A nanobody against a Ruegeria Arm DNA-binding domain

The starting design is a 117-residue nanobody that sits across the helices, a loop and the adjoining strands of an Arm DNA-binding domain-containing protein from an unclassified Ruegeria. The target sequence may be just one domain of that protein. All structures and changes in binding described here are computed, not measured.

Target: MPALNKLSSLQVKNASPGKYSDGGGLWLHKKDGDDGKWFLRVHVHGRRREMGLGALSAVSLKEAREEAEKWRPIARKGKDPIKEQERIRREAA

Starting design: EVQLVESGGGLVQPGGSLRLSCVGSGRAFGKGILGWYRQAPGQEPEFLARILLLDSTFYADSVKGRFTISRDLAKSTVYLQMDYLKPEDTAVYYCNAGDVNSDEQAWGQGTQVTVSS

Computed backbone of the complex, before any changes:
Amino acid sequence: MPALNKLSSLQVKNASPGKYSDGGGLWLHKKDGDDGKWFLRVHVHGRRREMGLGALSAVSLKEAREEAEKWRPIARKGKDPIKEQERIRREAA
Amino acid sequence: EVQLVESGGGLVQPGGSLRLSCVGSGRAFGKGILGWYRQAPGQEPEFLARILLLDSTFYADSVKGRFTISRDLAKSTVYLQMDYLKPEDTAVYYCNAGDVNSDEQAWGQGTQVTVSS
């Protein structure tokens, strides 16, 4: 099992622009200042897929980790998590 | 265009309960990130609770165990159940919708909650 929970809240706050792994496919794409976004990298049918989990201003490190924990099993079952996210968003609309 | 309207605020005694509602356009709830914040006069806004697409819920330590966020997608409504209210919970309460793919957010106009004897 790959390492999880590599980042601290302080590292997230202070990171320079760039991409930072928290482990398990969870990444922070840090921008200038406090801006950034979370994304989850998974493999589905041998292809790498990346899905958005929200802006750093709207989703904390803890929240991103918990959301990733729910999406990973969906991808491991062979479902495309991006299509599943889109389906749920469409039904909520 | 996304619009959010809070309701359910009012005057309540310490130890009492209120349920806030936030009704949004259908598109607001498709953004994927719904939450509640509050702001007392002269203070910065305080995060209270958030609910995500797969129903994960998160709470600020100051309200954990007393407040519960939930939603009804069919009614385009997010709720905040507030129990065991204290005078320090007095504030304007705002709902918020954030997008999973961008930094766009929508805010409601706010509803006043006052806890006093």

Numbering runs sequentially along each chain, without an antibody scheme. The binder's CDR2 lies along the helices: R50 forms a salt bridge with target E63, while L52, L53, L54 and F58 rest against helical side chains. In CDR3, D99 pairs with target R89 and V100 makes a backbone hydrogen bond to target G54. CDR1 reaches target V59, R89 and A92. Each variant mutates the binder and is compared with the incumbent, the best design up to that point.

With F58→M, predicted binding weakens. The binder's CDR2 phenylalanine lies against target E63 and E66, whereas the methionine variant has no reliable modelled placement. A flat, rigid ring may cover the aliphatic stems of those glutamates better than a flexible chain can. F58 stays.

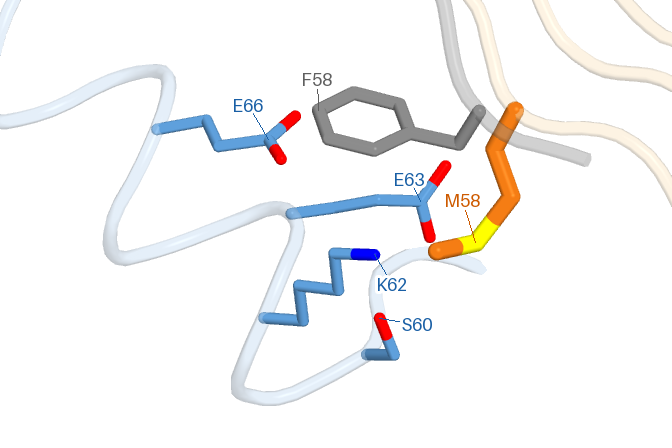
F58→M near target K62, E63 and E66, with the old side chain in gray, the new one in orange and target residues in blue. Each close-up shows one of several predicted models, with close polar atoms joined by dashes; the description keeps to bonds found in a majority of the models.

The K31→Y + I33→V + N101→V variant is predicted to bind more avidly than the incumbent. In CDR1, position 31 only grazes target R89 before and after, and position 33 keeps its contact with target V59. In CDR3, N101 merely brushes target G52 and R89, while valine settles against R89 and makes a backbone hydrogen bond to target K37. Binder L52 also gains contact with target E63 and binder L54 a backbone bond to target E67, although binder R27 now sits near the like-charged R89. The closer CDR3 fit may help, but no mutation can be credited alone. All three carry forward.

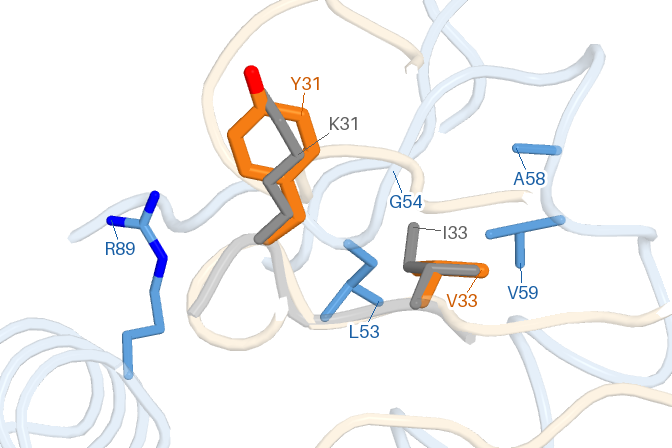
I33→V and K31→Y with target L53, G54, A58, V59 and R89.

The binder with R50→T is predicted to be a much weaker hit than the incumbent. This CDR2 arginine forms a salt bridge with target E63, hydrogen-bonds to the backbone of target A58 and lies against both. Threonine is short and uncharged, so it presumably cannot span the two, and the model finds no convincing way to dock the variant. R50 is retained.

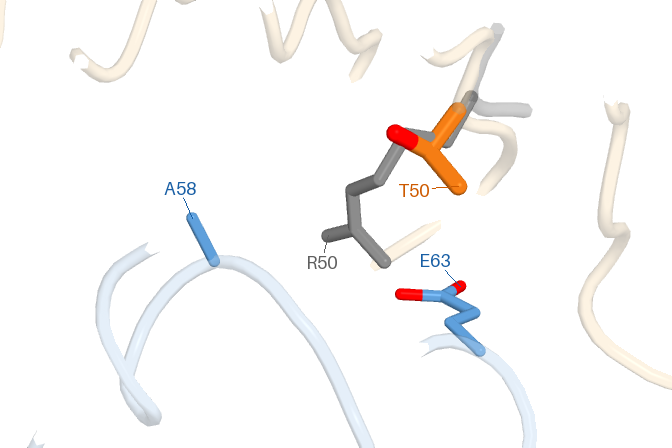
R50→T beside target A58 and E63.

Under F58→K, predicted binding is far worse. A lysine might seem a natural partner for target E63 and E66, which the phenylalanine touches, but no dependable complex emerges. Together with the methionine result, this suggests that the ring's shape matters and that a complementary charge cannot replace it. The incumbent stands.

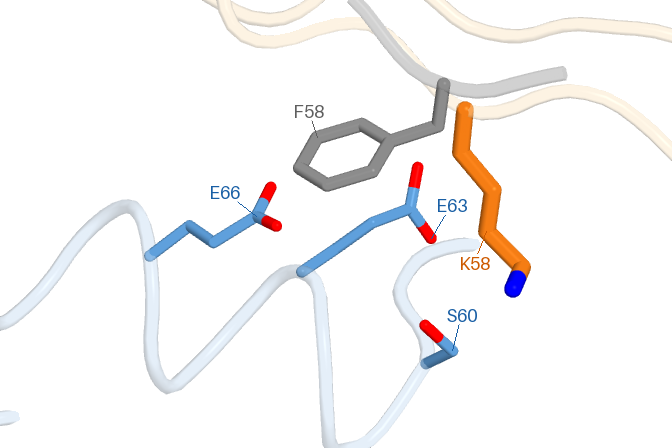
F58→K beside target S60, E63 and E66.

With G98→A, modelled binding improves. This CDR3 glycine has no persistent contact with the target, and alanine only skims target A58. So light a touch explains little, though alanine also restricts the backbone and may help hold the loop in a useful shape. A98 joins the incumbent.

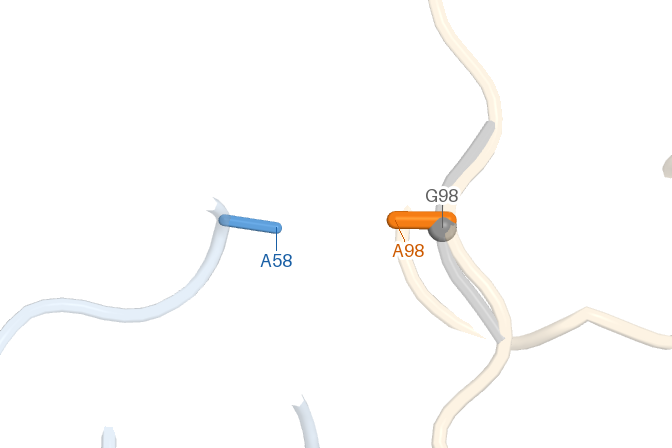
G98→A near target A58.

The R50→Y + L52→H + F58→R variant is expected to bind far less avidly than the incumbent. It replaces the CDR2 side chains that meet target A58, E63, E66 and E67, including the salt-bridging arginine, and its placement becomes uncertain. The loss agrees with the earlier changes at binder positions 50 and 58, but it cannot be divided among the mutations and says little about histidine at 52. None is kept.

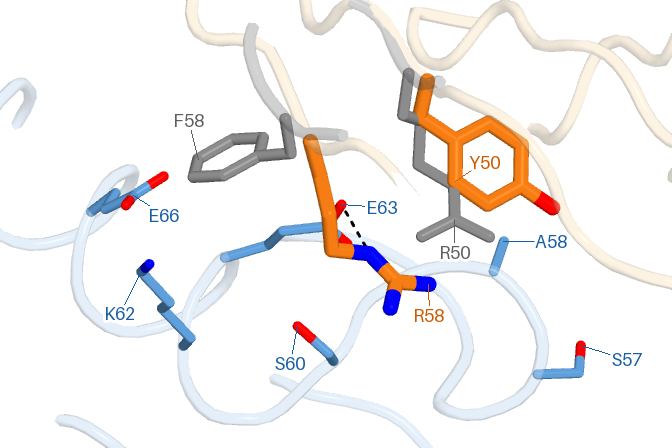
R50→Y and F58→R with target S57, A58, S60, K62, E63 and E66.

The binder with L54→I is a weaker predicted hit than the incumbent. The CDR2 leucine nestles against target E67, K70 and W71 and makes backbone hydrogen bonds to E67 and K70. Isoleucine touches the same residues but loses those bonds, while binder S56 picks up one to E67. Branching next to the backbone may fit this spot less well than leucine's shape. L54 remains.

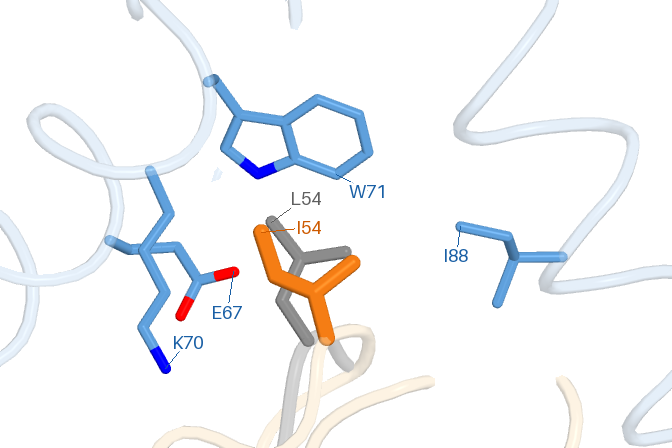
L54→I among target E67, K70, W71 and I88.

Under L54→K, computed binding is worse. Lysine preserves both the backbone bonds and the contacts with target E67, K70 and W71, and binder F29 gains contact with target A92, so lost contacts do not explain the result. A positive charge beside K70 and the hydrophobic face of W71 may be the cost. Both substitutions point to a preference for leucine, which stays.

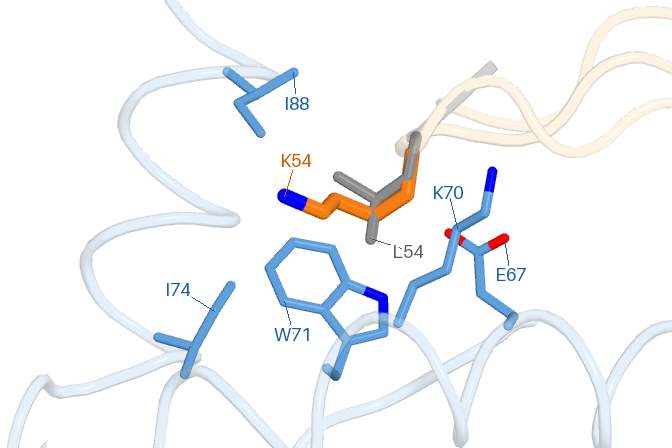
L54→K among target E67, K70, W71, I74 and I88.

With Q105→S, predicted binding holds steady. The CDR3 glutamine hydrogen-bonds to target S57 in the loop, and the shorter serine makes no lasting contact. That bond apparently contributes little, perhaps because water can satisfy the same polar groups. The incumbent keeps Q105.

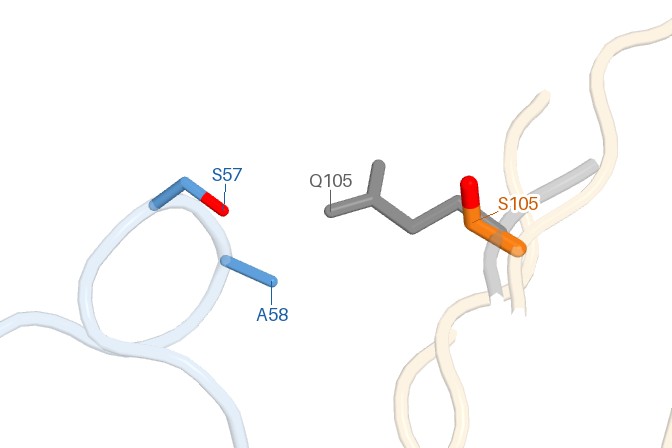
Q105→S near target S57 and A58.

The L53→Y variant is predicted to bind less avidly than the incumbent. The binder's CDR2 leucine rests against target I88 and R89. Tyrosine keeps I88, trades R89 for target W71 and Q85, and adds a backbone bond to target E67. CDR3 shifts as well: binder V100 and D103 gain contacts with target K37, but V100 loses its backbone bond to target G54 despite still touching it. Binder L73 in the framework also leaves target A92. The larger ring seems to displace the binder, and leucine is retained.

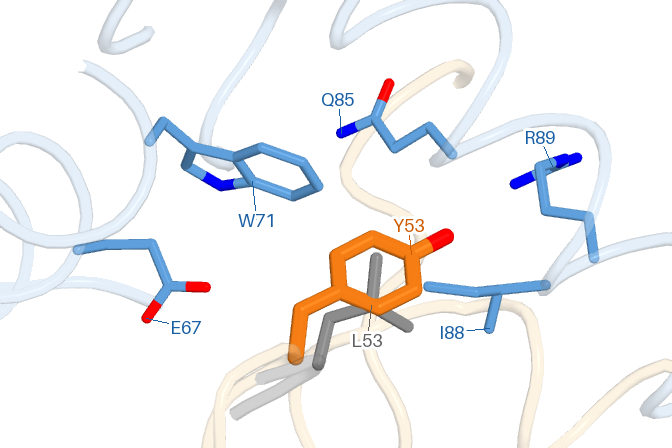
Binder L53→Y with target E67, W71, Q85, I88 and R89.

The binder with V100→T is predicted to be a far weaker hit than the incumbent. Like valine, threonine at this CDR3 position touches target L53 and bonds to the backbone of target G54. It adds a hydrogen bond to target Q85, and binder R27 moves away from the like-charged target R89. These changes look favorable and leave the large loss unexplained, although a hydroxyl so close to the backbone may be costly to bury. V100 stays.

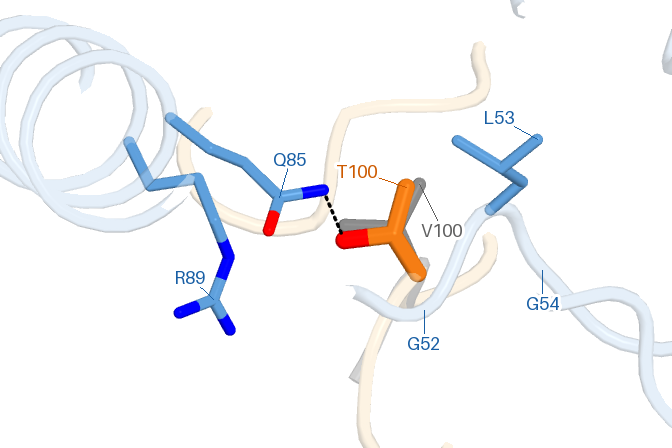
V100→T with target G52, L53, G54, Q85 and R89.

Under F29→L, predicted binding is better. The CDR1 phenylalanine only brushes target A92 and A93 at the end of the chain, and leucine just grazes A92. Meanwhile binder V33 gains contact with target A58. The benefit may be indirect, with the smaller side chain letting CDR1 settle closer to the target loop. L29 carries forward.

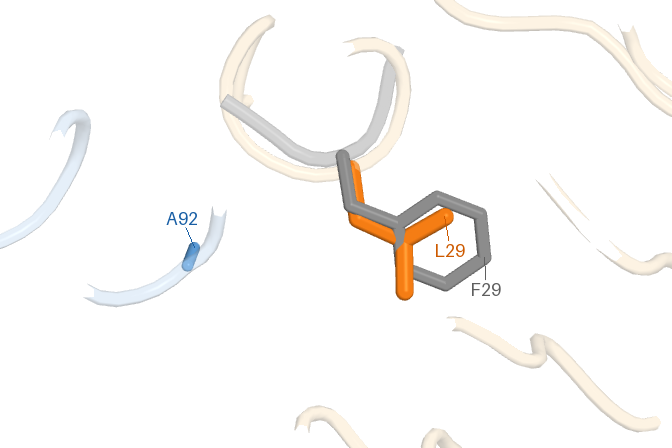
F29→L near target A92.

With V100→W, modelled binding weakens sharply. Tryptophan keeps valine's contacts with target L53 and R89 and its backbone bond to G54, while adding contact with target G52 and a hydrogen bond to Q85. Its neighbors rearrange: binder L53 and V101 lose target R89, and binder S102 loses its backbone bond to target K37. CDR2 gains contacts with target E67, W71 and I74, but these appear not to compensate. The rigid indole is probably too bulky here, and the mutation is dropped.

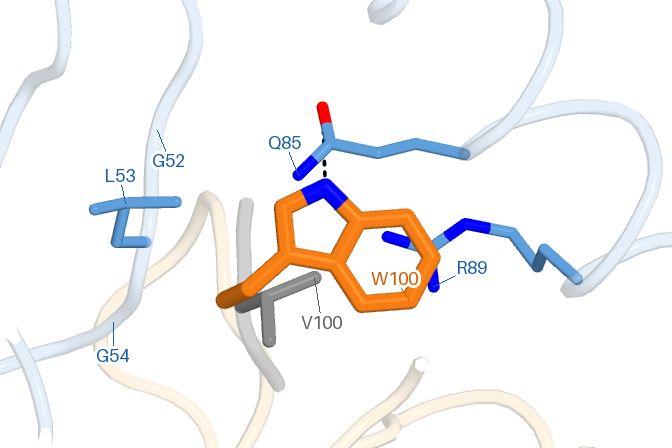
V100→W with target G52, L53, G54, Q85 and R89.

The S102→A variant is expected to bind about as well as the incumbent. The CDR3 serine makes a backbone hydrogen bond to target K37, whereas alanine has no consistent contact, and the salt bridge from binder D103 to K37 also disappears. These polar links therefore seem dispensable. The incumbent keeps S102.

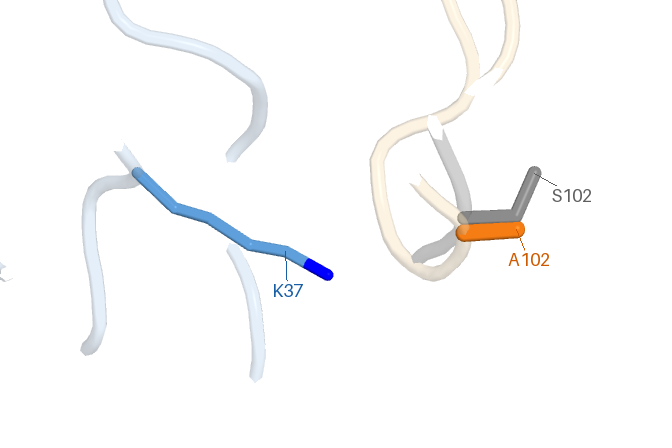
S102→A near target K37.

The binder with S56→Y is a much weaker predicted hit than the incumbent. The CDR2 serine hydrogen-bonds to target K70, while tyrosine only leans against it. Binder L52 loses target E63, and binder L54 loses both its side-chain contact and its backbone bond with target E67, although binder V100 gains contact with target Q85. The ring plausibly wedges CDR2 away from the helix. S56 remains.

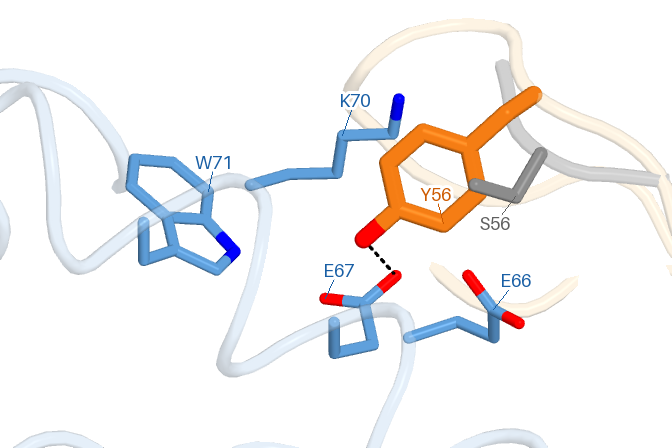
S56→Y with target E66, E67, K70 and W71.

Under V101→F, computed binding is worse. Phenylalanine keeps this CDR3 position's backbone bond to target K37 but loses valine's contact with target R89, and binder L52 slips off target E63. A compact side chain appears to fit against the arginine where a ring does not. V101 stays.

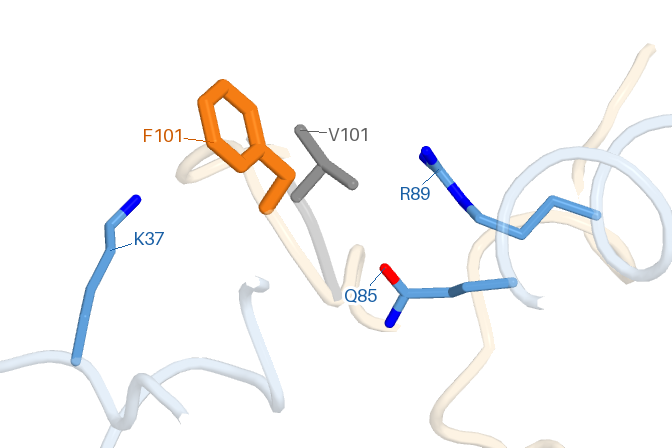
V101→F with target K37, Q85 and R89.

With V100→Q, predicted binding improves. Glutamine keeps the contact with target L53 and the backbone bond to G54, gives up contact with R89, and hydrogen-bonds to both target E67 and Q85. Binder L53 loses contact with Q85, and binder L54 loses its backbone bond to E67. Threonine and tryptophan also bond to Q85, so that bond alone is not enough. Of the residues tried, only glutamine also reaches E67, suggesting that a long, slender polar side chain can bridge the two helices. Q100 is kept.

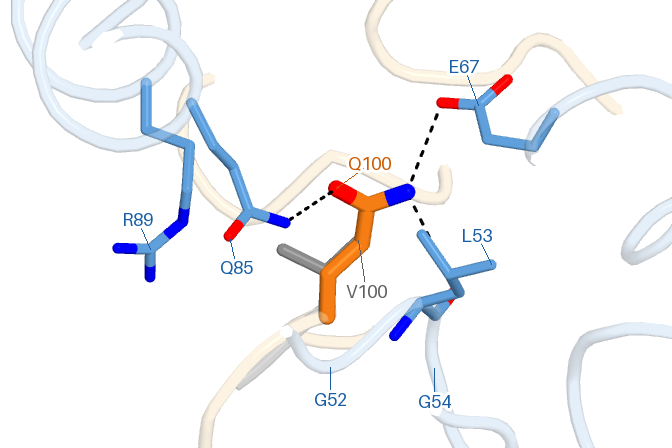
V100→Q with target G52, L53, G54, E67, Q85 and R89.

The best design overall carries F29→L + K31→Y + I33→V + G98→A + V100→Q + N101→V. It is predicted to bind far better than the starting design, and its interface is modelled with confidence.

Final design: EVQLVESGGGLVQPGGSLRLSCVGSGRALGYGVLGWYRQAPGQEPEFLARILLLDSTFYADSVKGRFTISRDLAKSTVYLQMDYLKPEDTAVYYCNAADQVSDEQAWGQGTQVTVSS

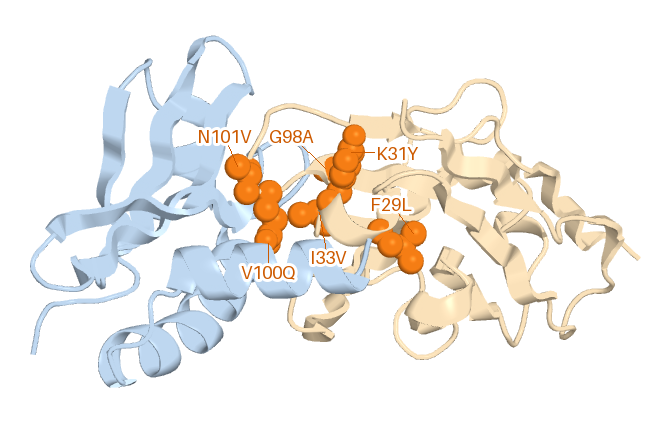
The whole final complex, with the target in pale blue, the binder in pale orange and side chains that differ from the start as orange spheres.

The predictions favor a binder that preserves CDR2's fit along the helices. That means arginine at 50 to link target A58 and E63, phenylalanine at 58 over target E63 and E66, leucine at 53 against target I88 and R89, leucine at 54 against target E67, K70 and W71, and a small hydrogen-bonding serine at 56 for K70. Binder L52 and the salt bridge from binder D99 to target R89 persist in the final model, but neither is tested alone.

In CDR3, the predictions favor alanine at 98, a compact valine at 101 against target R89, and glutamine at 100 to bridge target E67 and Q85 while its backbone pairs with target G54. In CDR1 they prefer leucine to phenylalanine at 29, while Y31 and V33 are supported only as part of a group. Binder positions 102 and 105 tolerate the smaller residues tried. The changes to avoid, on these predictions, are the aromatic substitutions tried at binder positions 53, 56, 100 and 101, threonine at 50 or 100, isoleucine or lysine at 54, and flexible chains in place of F58, even when their charge complements the target.